# Nanobody mutations against an Ammoniphilus NlpC/P60 domain-containing protein

The target is an NlpC/P60 domain-containing protein from Ammoniphilus.

Target sequence: MASRSSQMMDQRLTSAINSGLGVPYRYGGATMSGFDCSGYTSHVYSQLGVKLPRDSRSQYNVGQSVSMSEMEKGDLIFFDTGGGRITHVGIYVGNNRMAHAPSSGGKSRIDSLDWYKKNYRIAGVKRVL

Starting nanobody, numbered sequentially along the chain: QVQLQESGGGLVQAGGSLRLSCAASERNIELYTVGWFRQAPGREREFLAQISGLRGRTYYAESVKDRTTISRDNAKNTVYLEMNNLNADDTGIYFCAARDVISGNSRGLYDYWGQGTQVTVSS

Folding the sequences together gives this model.
């Protein structure tokens, strides 16, 4: 049986994730006028009272490392999109999906991880919740 | 920076229970991992249990997990340790400790420590 504290946290997390969806991508952005990848994750976590570092490389240094098979909603997923270094971050939302602000254009959204697993290296997963 | 104060120690008979409190100076204890440790005379400090983060995730040392409960009351900004079926090997000073949930390399490294509270188990 899930605790009431855990249940309330899941509701808060879902609300925070959703509050930042549909926002245009903007390099250097961390507000509702536009997000980059780590700006989106920072926005979501700030709604929960957690202040993440501003850039994705610094965010990779927070929290506890978690294997991909043990990912839970709220975990931060970090990617190397081709340069041998962290270039992207999103928030796992369960069911092989993540919430993120992709630099390829468009708006912050929830995507299946399938394409990202196939085309990029997952550098790691970090847990702060 | 958080300050921690333990209470609830004292003399307990073998077979009895301890119930310790760790009160924090900050109102945001859920942004920390809070752990309980103990140290018997002449021995190394031993991890017992921790409770962490907004989800209140718990982790217990294997040696005590069958008789130990860690819990948290966010409104009172307090973490509790309950341990049952005490024996003489449970005698020692019990400490609570904390680290920020965003701190990297989090296992075994705690930044803030309480003064400790003595628990003595009579045989």
């Amino acid at each position: 049986m899930a605790s009431r504290s855990s249940q309330m946290m899941d509701q808060r997390l879902t609300s925070a994730i959703n509050s930042g969806l549909g926002v245009p991508y903007r390099y250097g952005g961390a507000t509702m006028s536009g997000f980059d990848c780590s700006g989106y994750t920072s926005h979501v976590y700030s709604q929960l009272g957690v202040k993440l570092p501003r850039d994705s490389r610094s965010q990779y240094n927070v929290g506890q490392s978690v294997s991909m098979s043990e990912m839970e909603k709220g975990d931060l997923i970090f990617f190397d999109t081709g340069g041998g270094r962290i270039t992207h971050v999103g928030i796992y939302v369960g069911n092989n999906r993540m919430a993120h602000a992709p630099s390829s254009g468009g708006k912050s959204r929830i995507d299946s991880l399938d394409w990202y697993k196939k085309n990029y290296r997952i550098a790691g997963v970090k847990r702060v919740l | 920076q958080v300050q921690l104060q333990e209470s609830g120690g004292g003399l307990v008979q073998a077979g009895g229970s301890l119930r310790l409190s760790c009160a924090a100076s900050e109102r945001n204890i859920e942004l920390y991992t809070v752990g309980w440790f103990r140290q018997a005379p002449g021995r190394e400090r031993e991890f017992l249990a921790q409770i962490s983060g907004l989800r209140g995730r718990t982790y217990y040392a294997e040696s005590v997990k069958d008789r130990t409960t860690i819990s948290r009351d966010n409104a009172k900004n307090t973490v509790y340790l309950e341990m049952n079926n005490l024996n003489a090997d449970d005698t020692g000073i019990y400490f609570c400790a904390a680290r920020d949930v965003i701190s990297g390399n989090s296992r075994g490294l705690y930044d803030y420590w309480g003064q400790g509270t003595q628990v003595t188990v009579s045989s």

All structures and mutational effects come from computation rather than experiment.

## R55Y

R55Y, in the nanobody's CDR2, is predicted to be neutral, and the starting design remains the parent. Both side chains lie against target M9 and L129. Arginine forms a salt bridge with target D10 and a hydrogen bond to the K73 backbone. Y55 instead touches and hydrogen-bonds to D10 and makes a backbone hydrogen bond with L129, while binder V101 gains contact with target V128. Gains and losses appear to balance.

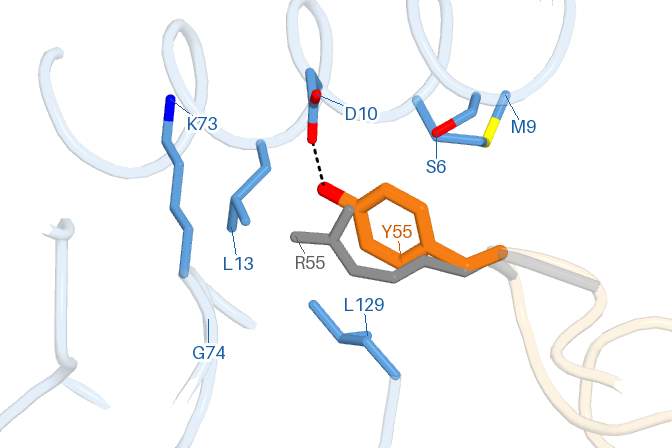
R55Y near target M9, D10, K73 and L129, with the old side chain gray, the new one orange and target residues blue. Dashes in these pictures mark polar contacts in a single prediction; the text counts only contacts that most of the models share.

## L54D

Computed binding goes down sharply with L54D in CDR2. The parent's leucine rests on a hydrophobic patch formed by target M9, L48 and L129. The variant has no reliable modelled pose, but a likely cost is placing a carboxylate against a surface that cannot replace its lost water.

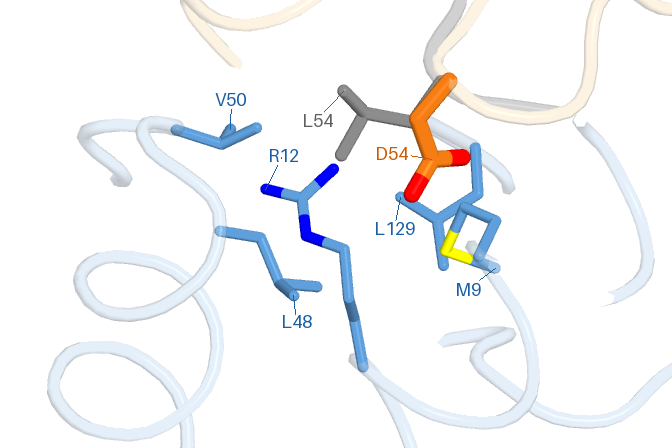
L54D, overlaid on the parent's pose, with target M9, L48 and L129.

## R55K

R55K is predicted to be deleterious, and the variant cannot be placed on the target with confidence. Positive charge alone therefore seems insufficient. Lysine may be less able than arginine, with its broad guanidinium group, to engage target D10 and the K73 backbone together.

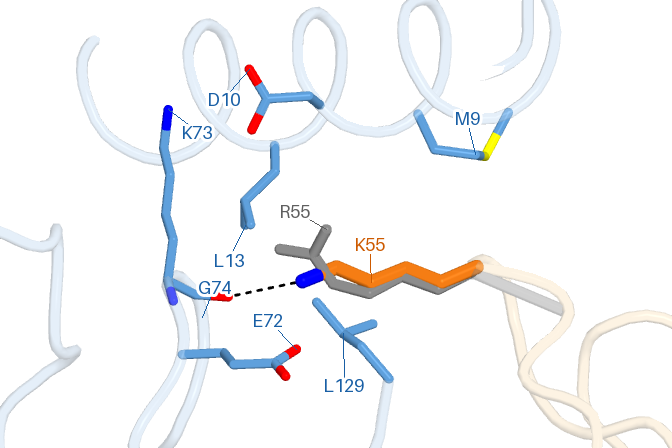
R55K with target M9, D10, K73 and L129.

## I102D

In CDR3, I102D is predicted to be strongly deleterious. Isoleucine contacts target V62, and its backbone hydrogen-bonds to that of target G63. The variant's binding mode is uncertain, but a charged side chain probably suits this nonpolar site poorly.

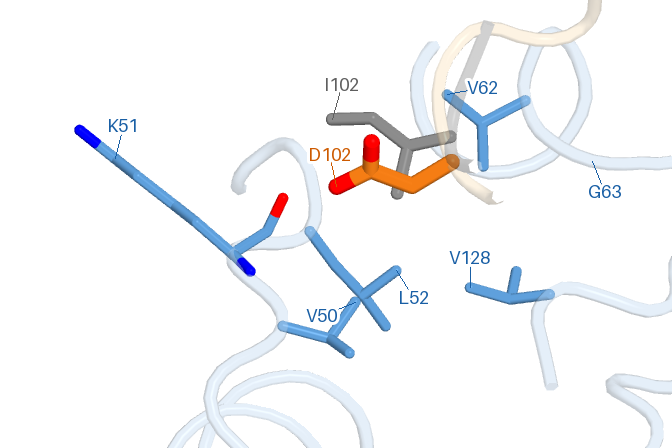
I102D with target V50, V62, G63 and V128.

## G104T

G104T, also in CDR3, leaves computed binding about level and is not kept. Glycine only grazes target N61 and G63, whereas threonine hydrogen-bonds to the N61 backbone. That bond may simply replace one made with water.

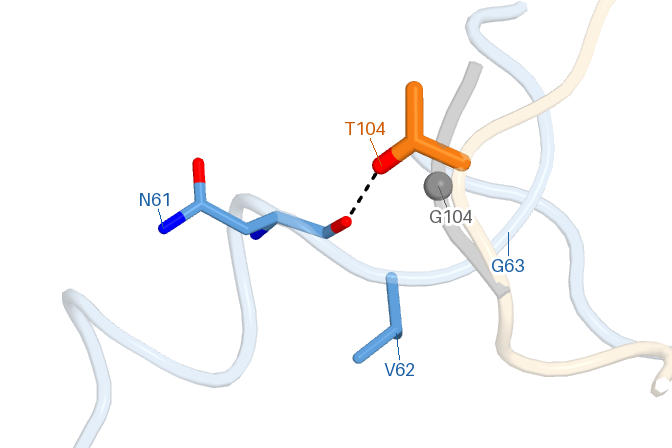
G104T with target N61, V62 and G63.

## I102V

The predicted effect of I102V is neutral, so the parent is unchanged. Valine preserves both the contact with target V62 and the backbone bond to G63, suggesting that isoleucine's extra carbon contributes little.

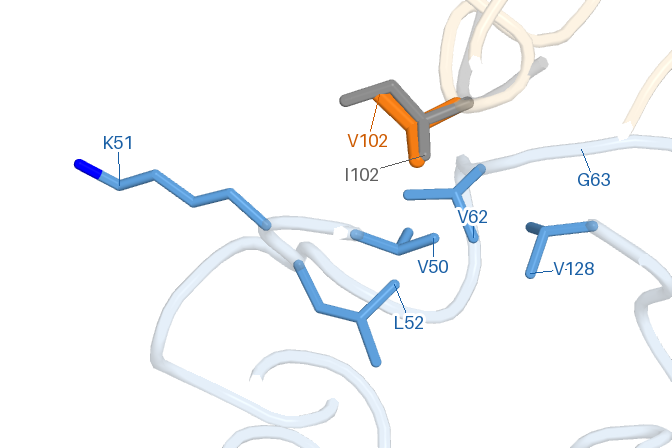
I102V with target V50, V62, G63 and V128.

## I102L

Computed binding goes up with I102L, and this variant becomes the parent. Leucine retains the contacts with target V62 and G63 and also reaches V50 and V128. It is the same size as isoleucine but branches farther from the backbone, which probably lets it fit among these valines more fully.

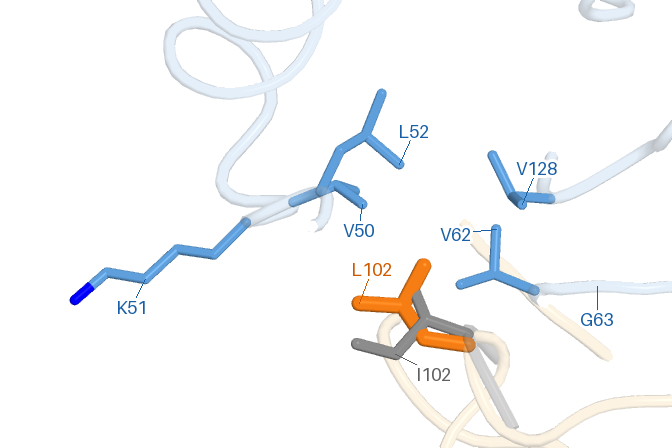
I102L with target V50, V62, G63 and V128.

## R55Y on the I102L parent

With L102 in place, R55Y is predicted to be beneficial and is carried forward. Tyrosine again exchanges arginine's links to target D10 and K73 for packing and a hydrogen bond with D10, plus a backbone bond with target L129. Binder L54 now also pairs its backbone with L129, while binder R57 loses its hydrogen bond there. The added backbone pairing may explain why a previously neutral mutation helps in this background.

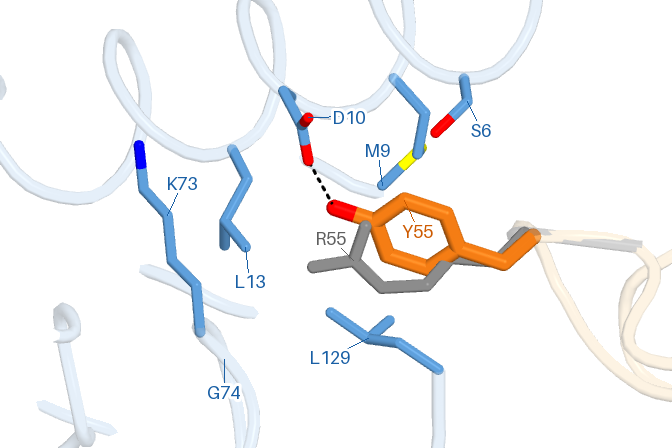
R55Y on the I102L parent, with target M9, D10, K73 and L129.

## G104S

G104S lowers computed binding and is dropped. Like glycine, serine only brushes target N61 and G63, adding a faint contact with Q64. Elsewhere, binder L31 comes to rest against target G49. These contacts do not explain the decline.

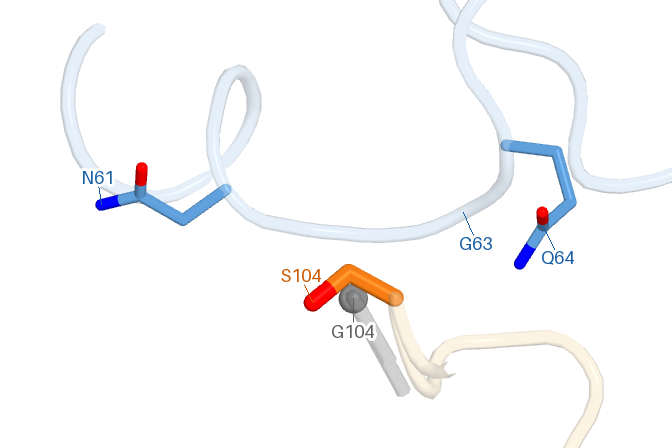
G104S with target N61, G63 and Q64.

## V101I

V101I, in CDR3, is predicted to be beneficial and joins the parent. Valine scarcely reaches target G63 and V128, whereas the longer isoleucine packs against V128. A salt bridge also appears between binder E30, in CDR1, and target R12. Both the closer hydrophobic fit and this distant ion pair may contribute.

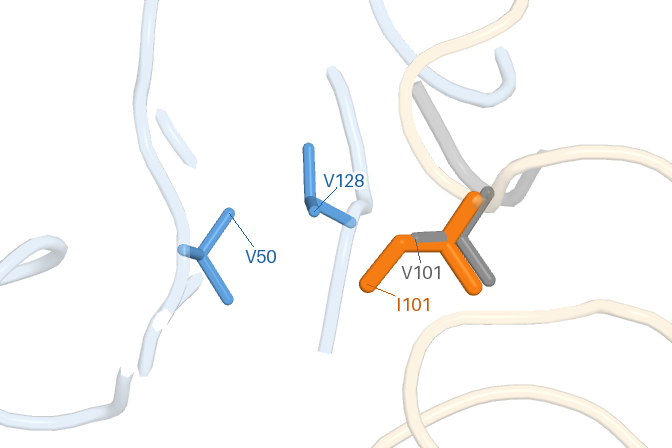
V101I with target V50 and V128.

## L102Y

With L102Y, computed binding falls steeply. Leucine sits among target V50, V62 and V128, but no dependable pose emerges for tyrosine. Its rigid ring and polar hydroxyl are plausibly too much for this compact aliphatic site.

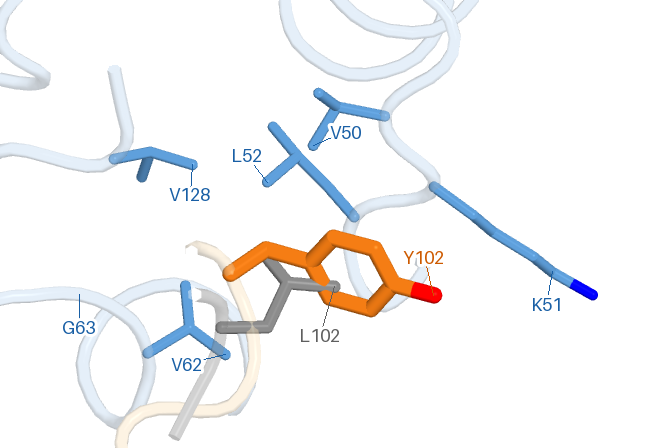
L102Y with target V50, V62, G63 and V128.

## I101L

I101L is predicted to be strongly deleterious. Leucine still contacts target V128, but binder E30 loses its salt bridge to target R12, and binder L54 and Y55 lose their backbone bonds to target L129. Binder R57 regains its bond to L129. Moving the side chain's branch point may shift how the whole nanobody sits.

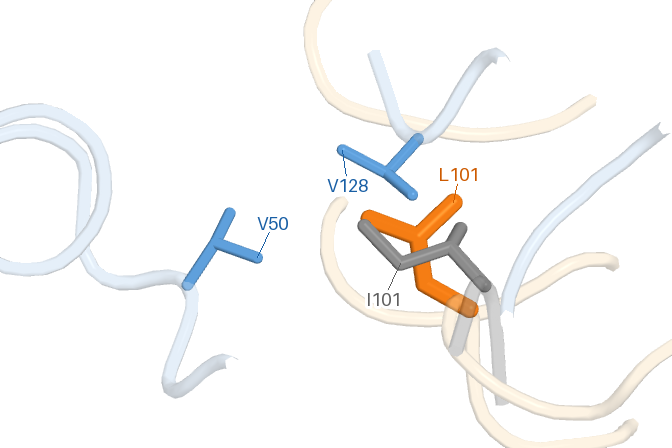
I101L with target V50 and V128.

## Y55R

Computed binding goes down with the reversion Y55R, so tyrosine stays. Arginine recovers the salt bridge to target D10 and the bond to K73, and binder R57 again hydrogen-bonds to target L129. However, binder positions 54 and 55 lose their backbone pairing with L129, and the binder's E30 salt bridge disappears. Tyrosine's advantage thus seems to involve the surrounding contacts.

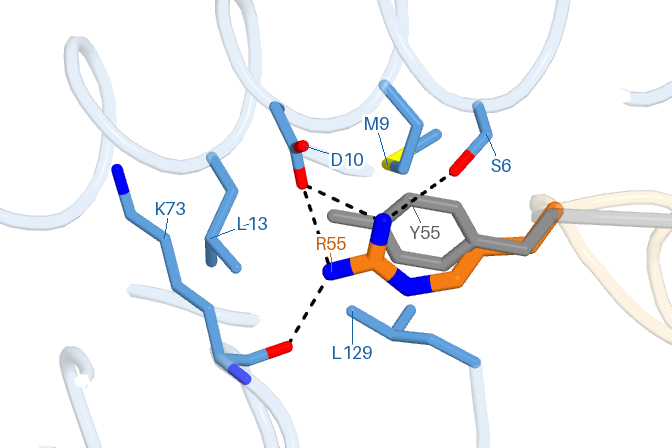
Y55R with target M9, D10, K73 and L129.

## G104S on the R55Y/V101I/I102L parent

In this background G104S is predicted to be neutral and is not retained. Glycine skims target N61, V62 and G63, and serine is similarly marginal against N61, G63 and Q64. The backbone of binder S103 gains a hydrogen bond to target Q64, with no evident benefit.

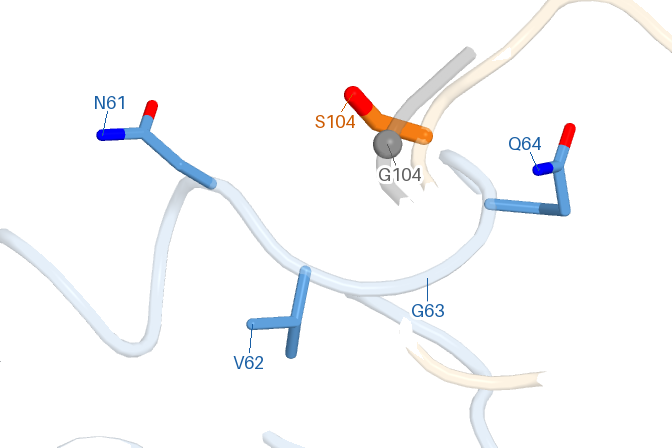
G104S with target N61, V62, G63 and Q64.

## L54G

Computed binding holds steady with L54G, and the parent keeps leucine. Glycine gives up the packing against target M9 and L129 and the backbone bond to L129. In possible compensation, binder Y55 reaches target S6 and binder R57 bonds to the L129 backbone. Although the parents differ, this suggests that L54D suffers more from adding charge than from removing leucine.

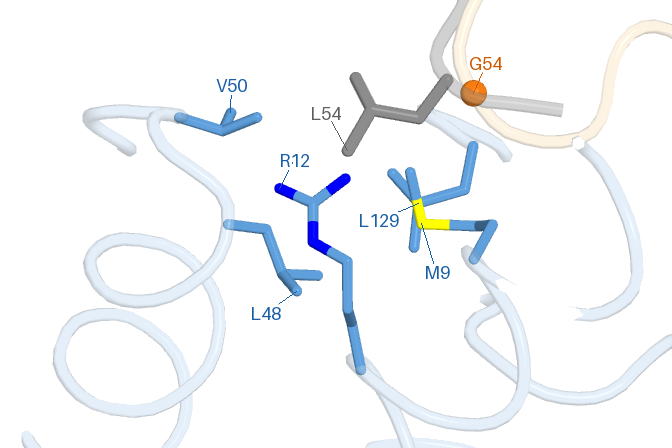
L54G with target M9, L48 and L129.

## I101F

A large drop in computed binding follows I101F. Isoleucine fits against target V128, whereas the phenylalanine variant yields no trustworthy pose. The aromatic ring may be too bulky for the available space.

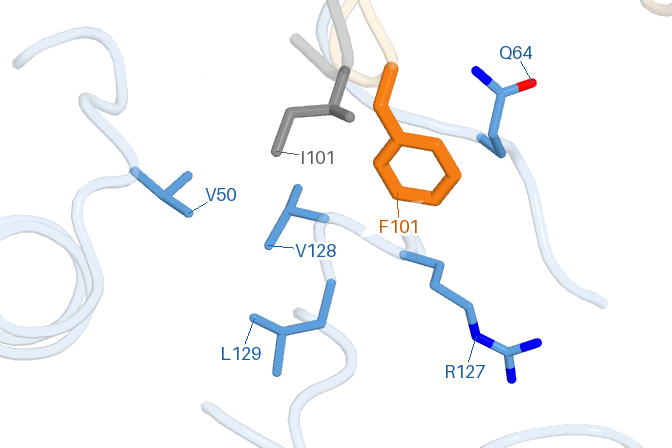
I101F with target V50, R127, V128 and L129.

## S103F

S103F, in CDR3, is predicted to be strongly deleterious. Serine makes only glancing contact with target G63 and Q64. Phenylalanine lies against target P53 and V62, while binder Y55 gains contact with target S6 and binder R57 bonds to the target's L129 backbone. However, R57 no longer packs against target R127, and binder E30 loses its salt bridge to target R12. Accommodating the ring may pull the other loops out of position.

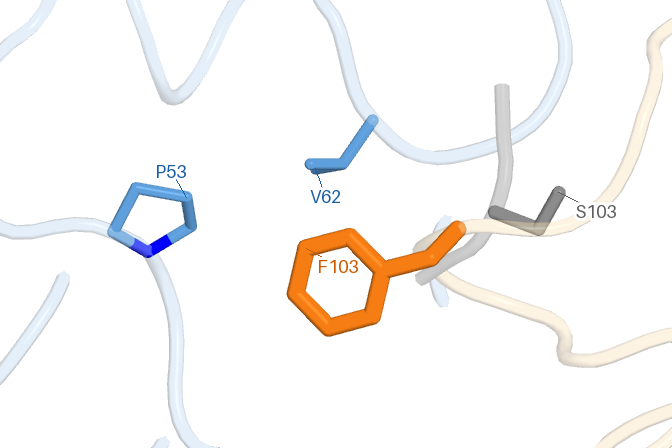
S103F with target P53 and V62.

## R55Y/V101I/I102L

The best design overall carries R55Y/V101I/I102L. Its computed binding is far above that of the starting nanobody, and its interface is modelled with confidence.

Final sequence: QVQLQESGGGLVQAGGSLRLSCAASERNIELYTVGWFRQAPGREREFLAQISGLYGRTYYAESVKDRTTISRDNAKNTVYLEMNNLNADDTGIYFCAARDILSGNSRGLYDYWGQGTQVTVSS

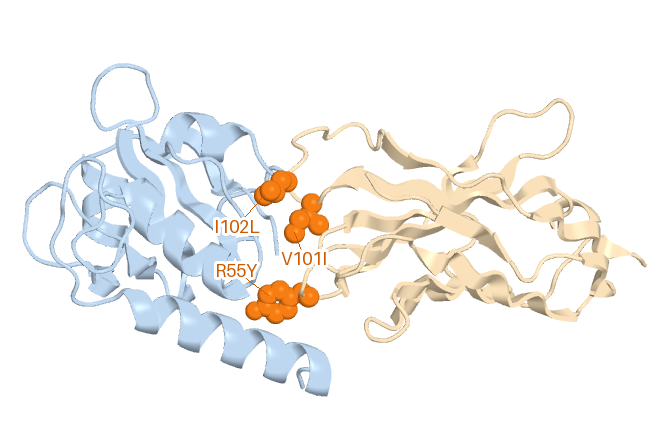
The final complex, with the target pale blue, the binder pale orange and the R55Y/V101I/I102L side chains as orange spheres.

## What the predictions favor

In CDR3, the predictions favor medium-sized aliphatic side chains with particular shapes: isoleucine at 101 against target V128, and leucine at 102 among target V50, V62 and V128, with its backbone bonded to G63. The two isomers are not interchangeable at either position.

In CDR2, they favor tyrosine at 55 once L102 is present. It covers target M9, D10 and L129 and hydrogen-bonds to D10, while the backbones of binder residues 54 and 55 pair with L129. Position 54 accepts leucine or glycine. Salt bridges from binder E30 to target R12 and from binder R57 to target E72 complete the modelled interface, although no variant tests them directly.

The predictions argue against aspartate at binder positions 54 and 102, lysine at 55, and the aromatic residues tried at 101, 102 and 103. Serine or threonine at 104 offers no predicted gain over glycine.